# Changing an antibody interface against an ASCH domain-containing protein

The target was an ASCH domain-containing protein from Alphaproteobacteria: MTVPPAATPCRALSIKQPWAHHIVCGRKDVENRSWNTAYRGTLLVHAARSTAEDPDLIRRLDLPLGGIVGAVDVVECVTDHPSPWFFGPIGWVLANPRPLPFTLCRGRLGLFTPDLTARQWETIAVALTAGAGAS

The starting binder was an antibody Fv: VH: EVKLEESGAELVRPGASVTLSCAASGYIFTFYAIHWVKQPPVGGLEWIGTLMPFMNKTAYNQNFKGRATLTADKSSSTAYMELRSLTSEDSAVYYCTRLWFTQKNRPRVWVLGYWGQGTSVTVSS VL: DIQMTQSPSSLSASLGGKVTITCQSSQDLKKYVGWYQHKPGKGPRLLIHYASTLGPDIPSRFSGSGSGRDYSFSISNLEPEDTATYYCLQKRSKLLTFGAGTKLELK

A model of the two together, with the target as the first chain:
């Protein structure tokens, strides 16, 4: 199996549940931040460990915590957007949501490169190329 | 099937308050925003506001700000609109409506796709 | 606030005919416009979204077009069930605005 060469590993963003779930399912198409980014393309969605936002829903849906749960593409950053998920001041517009195999890892503030083994990166790379758009 | 079942007709006096309900079923209530729309007996549809139960946030038409309050009870999947300081101008049919989006692979479009049957409110002395 | 000017306010047409309704906005809507049908005693029904895309289970005799500030909606091959009031709605902003409505009557 050949893994495409990567010039730069994918970046990740840590997002509390259930919002990470909404993003990966495609319902939440804007991520609100106080800061702009030049980052575009594949963003790994890291589900934070906190259950504080909605503990009952997280438990009822058995939502994963403390790891990578999916990916999206960062398309643009905007200061106004019709999505019900846009609250500002900066909206990161997200596209092409897809689930990924859960990969346990530590989250960090802001955009970060997850600290994963070579095998974990290979699993993610295969999932990103093999099935993300199949359906 | 998505259903929005609104509360029954109300007859109220000027100056009073009324609370209308919109019971949602057929989907996970916290996943979608609910909007409220007024249809007066004369004139056209007027948007009142939106309730986003997933973020517990609201937005209001300026014409209703300070008089309308949108809330929800997540355990019963029910949205509420309280309208205060009623006058004859508030006599109308009030609809709740749920947002929906149509496509994953194209520009996402958020639309008012599911509607309740409406609640008639009559304000008279 | 985004203003919507819908024309005409009413119109009368023959069965089998065609009608066209327009909406003009105060701002570029980038096609975030929907068209709704409203009959007495029923909730509004989505016909067209994103200026030109048919809603689910909506017959192709309904159509929409436009961009920028100018949008049109047409019904061809008119049927008796098309008697209703029709509204444009902008969703470019989080503060939504309906057009004033067009009452359609069939002869």
């Amino acid at each position: 199996m050949t893994v495409p060469p990567a010039a730069t590993p994918c970046r990740a963003l840590s997002i509390k549940q259930p919002w990470a779930h909404h993003i990966v399912c495609g319902r939440k198409d804007v991520e609100n931040r106080s800061w702009n980014t030049a980052y575009r393309g594949t963003l790994l969605v890291h589900a934070a460990r906190s259950t504080a936002e909605d503990p009952d829903l997280i438990r009822r849906l058995d939502l994963p915590l403390g790891g990578i749960v999916g990916a999206v593409d960062v398309v643009e950053c905007v200061t106004d957007h019709p999505s019900p998920w846009f609250f500002g001041p900066i909206g990161w517009v997200l596209a092409n949501p897809r689930p990924l195999p859960f990969t346990l890892c530590r989250g960090r503030l802001g955009l970060f490169t997850p600290d994963l083994t070579a095998r974990q990166w290979e699993t993610i790379a295969v999932a990103l190329t093999a099935g993300a758009g199949a359906s | 099937e998505v259903k929005l079942e609104e509360s029954g007709a109300e007859l109220v006096r000027p100056g009073a308050s009324v609370t209308l309900s919109c019971a949602a079923s057929g989907y996970i209530f916290t996943f979608y925003a609910i909007h409220w729309v007024k249809q007066p007996p004369v004139g056209g549809l007027e948007w009142i506001g939106t309730l986003m139960p997933f973020m517990n946030k609201t937005a209001y038409n300026q014409n209703f700000k300070g008089r309308a309050t949108l809330t929800a009870d997540k355990s019963s999947s029910t949205a509420y609109m309280e309208l205060r300081s009623l006058t004859s101008e508030d006599s109308a049919v009030y609809y709740c409506t749920r947002l929906w989006f149509t496509q994953k692979n194209r520009p996402r479009v958020w639309v008012l796709g599911y509607w309740g049957q409406g609640t008639s409110v009559t304000v008279s002395s | 606030d985004i203003q919507m000017t819908q024309s005409p306010s009413s119109l009368s047409a023959s069965l089998g005919g065609k009608v066209t309704i327009t909406c003009q906005s105060s701002q570029d809507l980038k096609k975030y416009v929907g068209w709704y049908q409203h009959k007495p005693g029923k909730g509004p029904r989505l016909l067209i979204h994103y200026a030109s895309t048919l809603g689910p289970d909506i017959p192709s005799r309904f159509s929409g077009s436009g961009s920028g500030r100018d949008y049109s909606f047409s019904i061809s091959n008119l049927e008796p069930e098309d008697t209703a009031t029709y509204y444009c709605l902008q969703k470019r902003s989080k503060l939504l605005t309906f057009g004033a409505g067009t009452k359609l009557e069939l002869k």

The prefixes H: and L: mark heavy- and light-chain residues, numbered sequentially along each chain. Unprefixed residues belong to the target.

The site combined a helix bearing W19 and H22, a loop containing G26, R27 and D29, and a loop from D80 to F87, rich in prolines and aromatics. All structures and outcomes were computed rather than measured.

## Variant 1

The changes were F to R at position H:31 and M to Q at H:55. H:F31 had rested against H22 and R27, and H:M55 against W19 and F87.

Compared with the starting design, predicted binding was far worse. No reliable pose emerged, so any explanation is tentative, but arginine may have been repelled by R27.

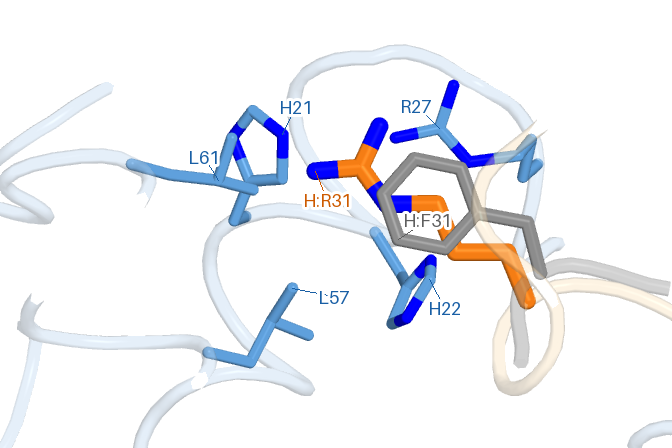
F to R at H:31 near H22 and R27, overlaid on the earlier pose, with the old side chain gray, the new orange and target residues blue. The close-ups each come from a single predicted structure, whose polar contacts are dashed; only those that persist from model to model count as bonds in the text.

## Variant 2

This variant combined F to Y at position H:101 with W to Q at H:110. H:F101 had touched R27, while H:W110 had spanned R27, D29, S83, P84 and W85, hydrogen-bonding to D29.

The interface was predicted to bind worse. H:Y101 made no consistent contact, and H:Q110 reached only P84. Glutamine probably could not bridge the two loops as the broad ring had.

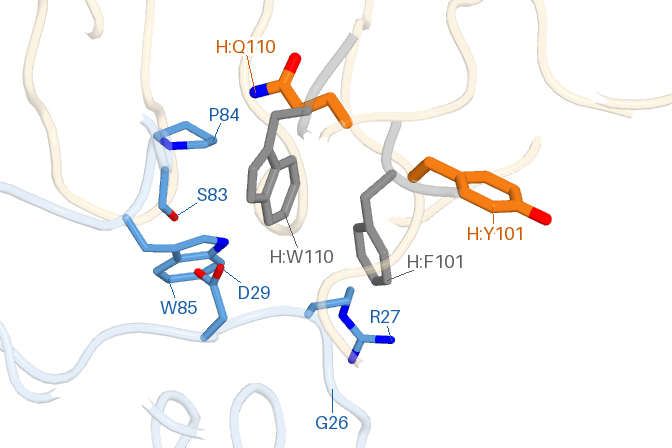
W to Q at H:110 and F to Y at H:101, with R27, D29 and P84.

## Variant 3

Next came M to F at position H:52, which had touched F87, and W to M at the loop-bridging H:110.

With both changes, expected affinity was far lower. The binder could not be placed confidently. Flexible methionine may have been a poor substitute for a flat, hydrogen-bonding ring.

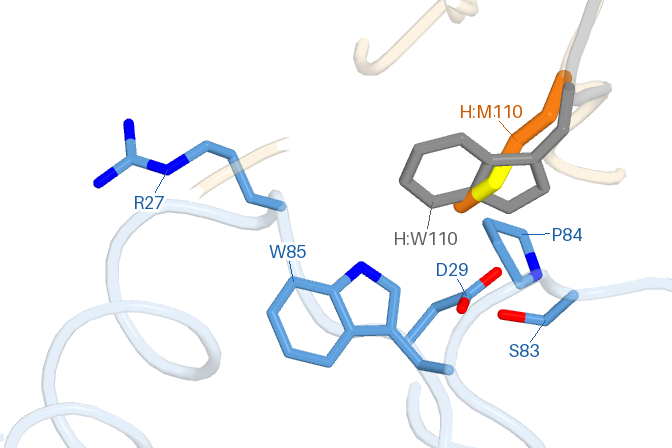
W to M at H:110, with R27, D29 and W85.

## Variant 4

W to S at position H:110 accompanied K to R at L:94. The tryptophan had contacted both loops, and the lysine had hydrogen-bonded to the F86 backbone.

The pair was a heavy loser for predicted binding. No dependable structure resulted, though serine was plausibly too small to fill the tryptophan's space.

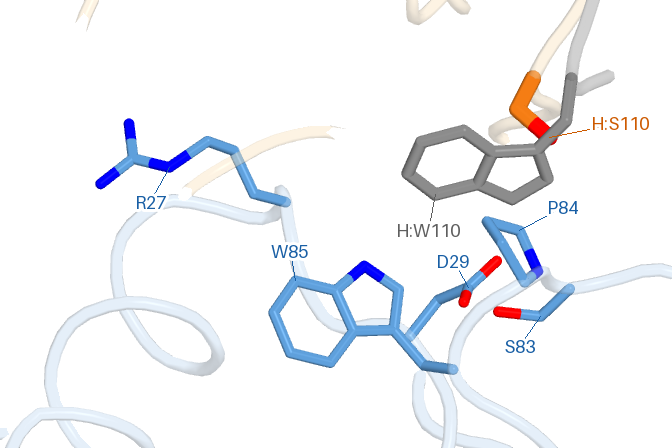
W to S at H:110, with D29, S83 and P84.

## Variant 5

The changes were F to Y at position H:31, beside H22 and R27, and W to Y at H:110, between the two loops.

Together they helped modelled binding, and the variant became the running best. H:Y31 kept both contacts. H:Y110 gave up R27 and W85 but hydrogen-bonded to both D29 and S83. Elsewhere, L:K91 gained a bond to the P82 backbone, and L:R92 lost its salt bridge with D80. A ring tipped with a hydroxyl probably suited this mix of proline and polar side chains.

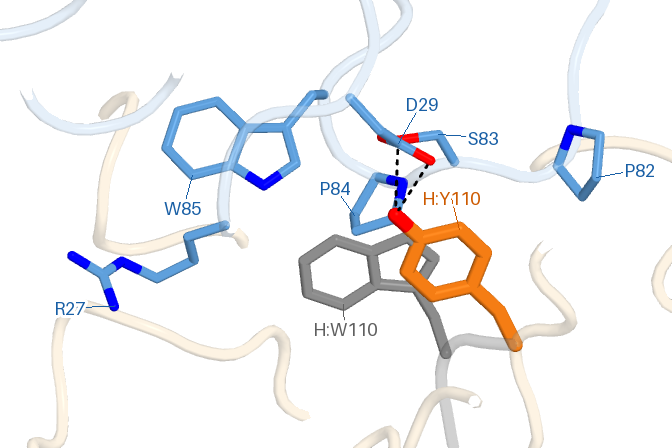
W to Y at H:110, with D29, S83 and P84.

## Variant 6

F to Y at position H:54 came with S to T at L:93. In the running best, H:F54 had lain against P84 and W85, while L:S93 had grazed D80 and P82.

Predicted binding was better, and both changes were carried forward. H:Y54 sat among W19, H22 and W85 and hydrogen-bonded to H22. L:T93 settled against D80, which gained a bond from the L:K94 backbone. Either new hydrogen bond could have contributed.

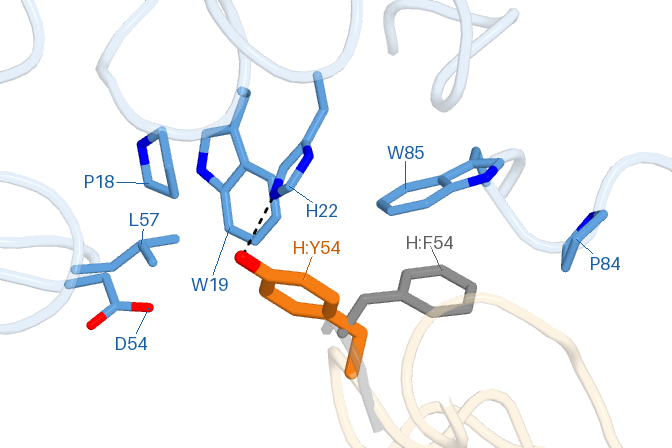
F to Y at H:54, with W19, H22 and W85.

## Variant 7

This variant carried Y to R at position H:31 and Y to G at H:110. H:Y31 had contacted H22 and R27, and H:Y110 had covered D29 and P82 through P84.

The modelled interface bound far worse, and its geometry was uncertain. Glycine presumably left a gap between the loops, while arginine again brought positive charge toward R27.

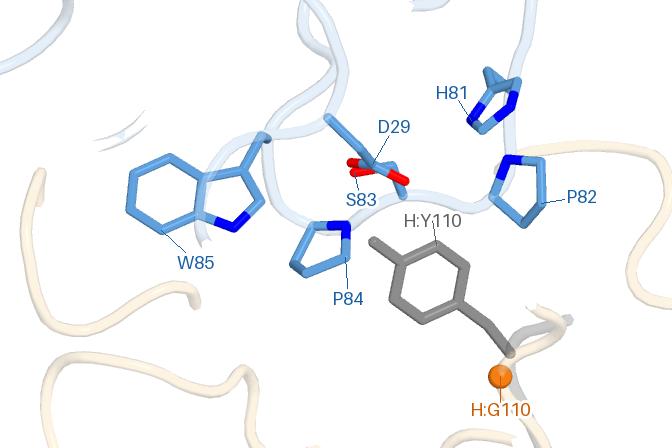
Y to G at H:110, overlaid on the earlier pose, with D29, P82 and S83.

## Variant 8

The changes were K to T at position L:91 and L to R at L:96. L:K91 had leaned on P82, whereas L:L96 had no stable contact.

Once both were in place, expected affinity was higher, making this the running best. L:T91 only brushed P82, but L:R96 lay against it and hydrogen-bonded to its backbone. Arginine's length probably let it deliver a donor to the proline's carbonyl.

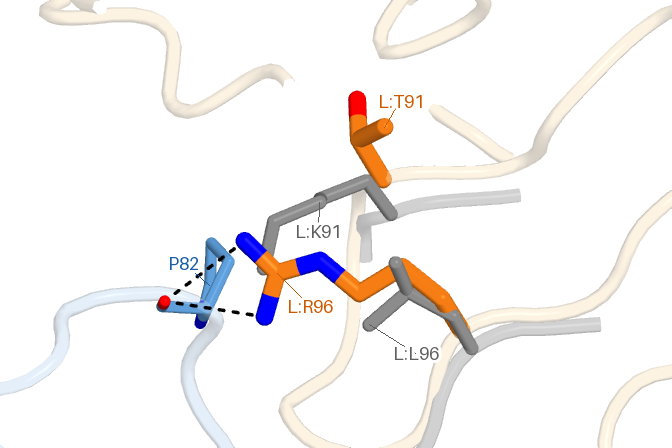
K to T at L:91 and L to R at L:96, with P82.

## Variant 9

L to N at position H:99 was paired with T to S at L:93. The old residues had touched P84 and D80, respectively.

I'd call the pair about neutral for predicted binding, and neither change was kept. H:N99 scarcely reached P84, while L:S93 hydrogen-bonded to D80. A polar gain may have offset lost packing, or neither mattered much.

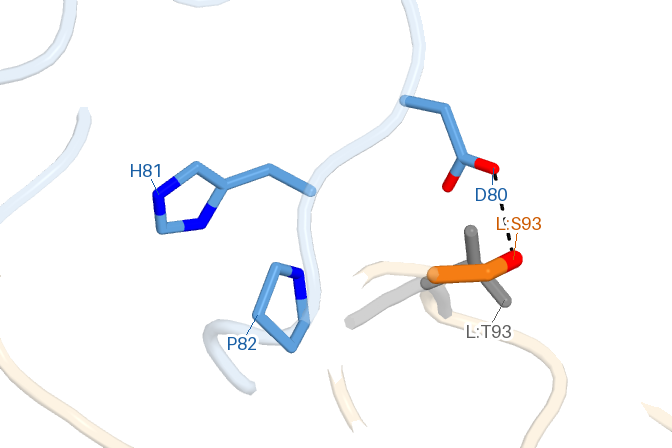
T to S at L:93, with D80, H81 and P82.

## Variant 10

Next were Y to L at position H:31 and Y to W at H:54. Both tyrosines had touched H22, with H:Y54 also hydrogen-bonding to it.

The changes badly hurt computed binding. H:L31 retained only R27, and H:W54 contacted W19, P84 and W85, so neither held H22. H:M52 and H:M55 both lost W85, suggesting that the larger ring displaced its neighbours.

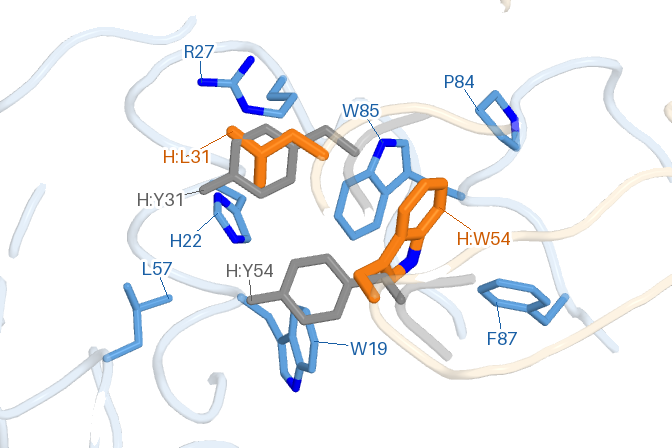
Y to W at H:54 and Y to L at H:31, with W19, H22, R27 and W85.

## Variant 11

Y to I at position H:54 accompanied Y to R at H:110. H:Y54 had nestled among W19, H22 and W85, and H:Y110 had bonded to D29 and S83.

Against the running best, predicted binding was far worse. H:I54 preserved the packing without the hydrogen bond. H:R110 touched only P82, forming no salt bridge with D29, and H:R108 lost its bonds to the G26 and R27 backbone. Losing hold of that loop was the likelier cause.

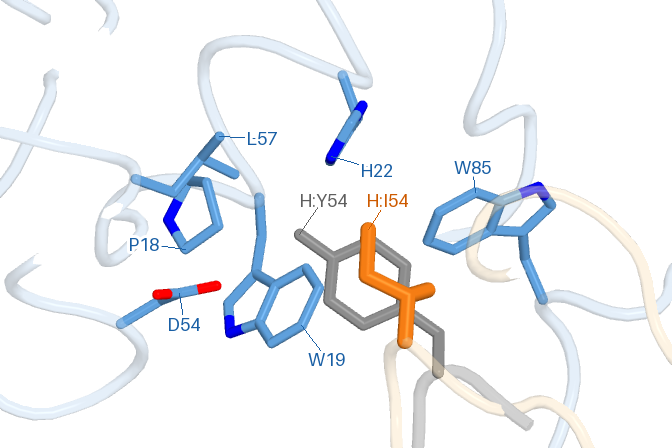
Y to I at H:54, with W19, H22 and W85.

## Variant 12

The changes were Y to H at position H:110 and R to P at L:96. The tyrosine had bonded to D29 and S83, and the arginine to the P82 backbone.

This interface was predicted to bind worse. H:H110 kept the D29 bond but lost the S83 bond and the P84 contact. L:P96 made no lasting contact. Histidine's shorter reach and proline's lack of a donor may both have mattered.

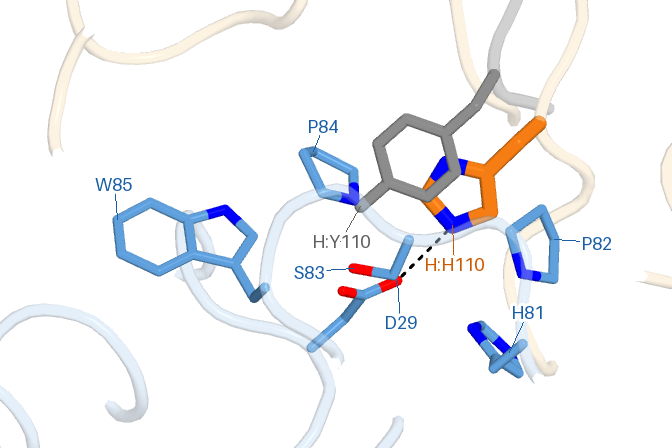
Y to H at H:110, with D29, S83 and P84.

## Variant 13

R to F at position H:108 came with R to E at L:96. H:R108 had formed a salt bridge with D29 and bonded to the G26 and R27 backbone. L:R96 had held P82.

With these changes, expected affinity was much lower. H:F108 merely rested on D29, and L:E96 had no steady partner. Neither side chain could donate a hydrogen bond to a carbonyl, which likely explained the drop.

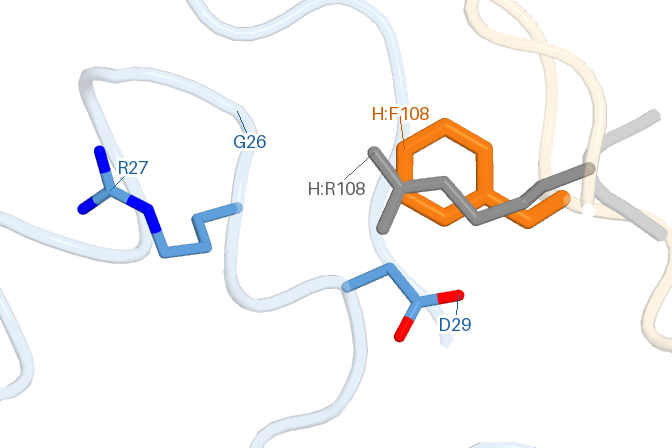
R to F at H:108, with G26, R27 and D29.

## Variant 14

Y to I at position H:54 was now paired with K to W at L:94. H:Y54 had bonded to H22, and L:K94 to D80 and the backbone of S83 and F86.

The pair was a loser for modelled binding. H:I54 again packed without bonding. L:W94 touched P84 and F86 but kept only the bond from its own backbone to D80. Losing lysine's other bonds may have outweighed the added packing.

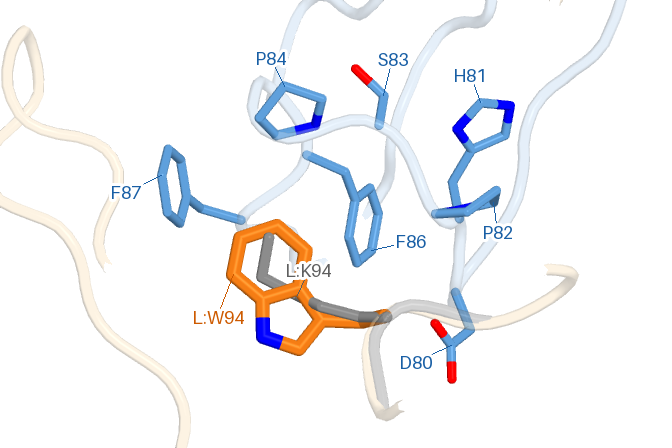
K to W at L:94, with D80, S83, P84 and F86.

## Variant 15

The changes were Y to V at position H:54, among W19, H22 and W85, and T to Y at L:93, against D80.

They were roughly neutral for predicted binding and were not kept. H:V54 lost H22, L:Y93 stayed on D80, and H:Y110 lost its S83 bond. The contacts did not explain this tolerance. Either those interactions were dispensable or L:Y93 compensated.

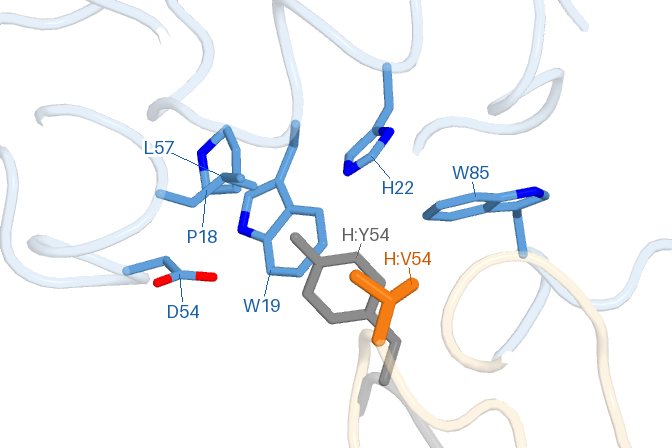
Y to V at H:54, with W19, H22 and W85.

## Variant 16

M to W at position H:52 accompanied R to F at L:92. H:M52 had lain against P84 and W85, while L:R92 had skimmed H81 and P82.

Relative to the running best, computed binding was worse. H:W52 added F87 and L:F92 remained peripheral, but H:Y31 lost H22 and H:M55 lost W85. The extra bulk may have disturbed nearby packing.

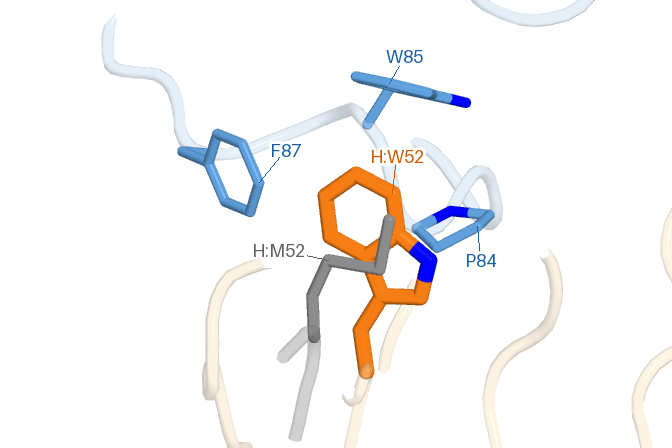
M to W at H:52, with P84, W85 and F87.

## The resulting design

The overall best was variant 8: VH: EVKLEESGAELVRPGASVTLSCAASGYIFTYYAIHWVKQPPVGGLEWIGTLMPYMNKTAYNQNFKGRATLTADKSSSTAYMELRSLTSEDSAVYYCTRLWFTQKNRPRVYVLGYWGQGTSVTVSS VL: DIQMTQSPSSLSASLGGKVTITCQSSQDLKKYVGWYQHKPGKGPRLLIHYASTLGPDIPSRFSGSGSGRDYSFSISNLEPEDTATYYCLQTRTKLRTFGAGTKLELK

It carried H:Y31, H:Y54, H:Y110, L:T91, L:T93 and L:R96. Its interface was modelled confidently, and it was predicted to bind far better than the start.

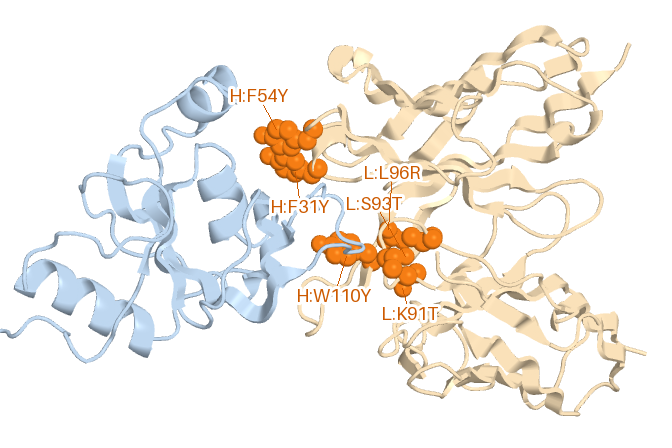
The final complex, with the target pale blue, the binder pale orange and side chains that differ from the start as orange spheres.

## What this target wants

Because changes came in pairs, preferences at single positions remain inferences.

The predictions favored tyrosine at H:110, bridging D29 and the P82 to P84 stretch. Around it, they favored long, positively charged hydrogen-bond donors facing the target's backbone: H:R108 at G26 and R27, L:R96 at P82, and L:K94 at S83 and F86.

Against H22 and the hydrophobic patch of W19, W85 and F87, they favored tyrosines at H:31 and H:54 and flexible methionines at H:52 and H:55. H:54 also tolerated valine in one pairing, and L:93 appeared permissive.

The predictions argued against non-aromatic residues at H:31 or H:110, histidine at H:110, bulky rings at H:52, tryptophan at H:54, and removing any of the three long donors.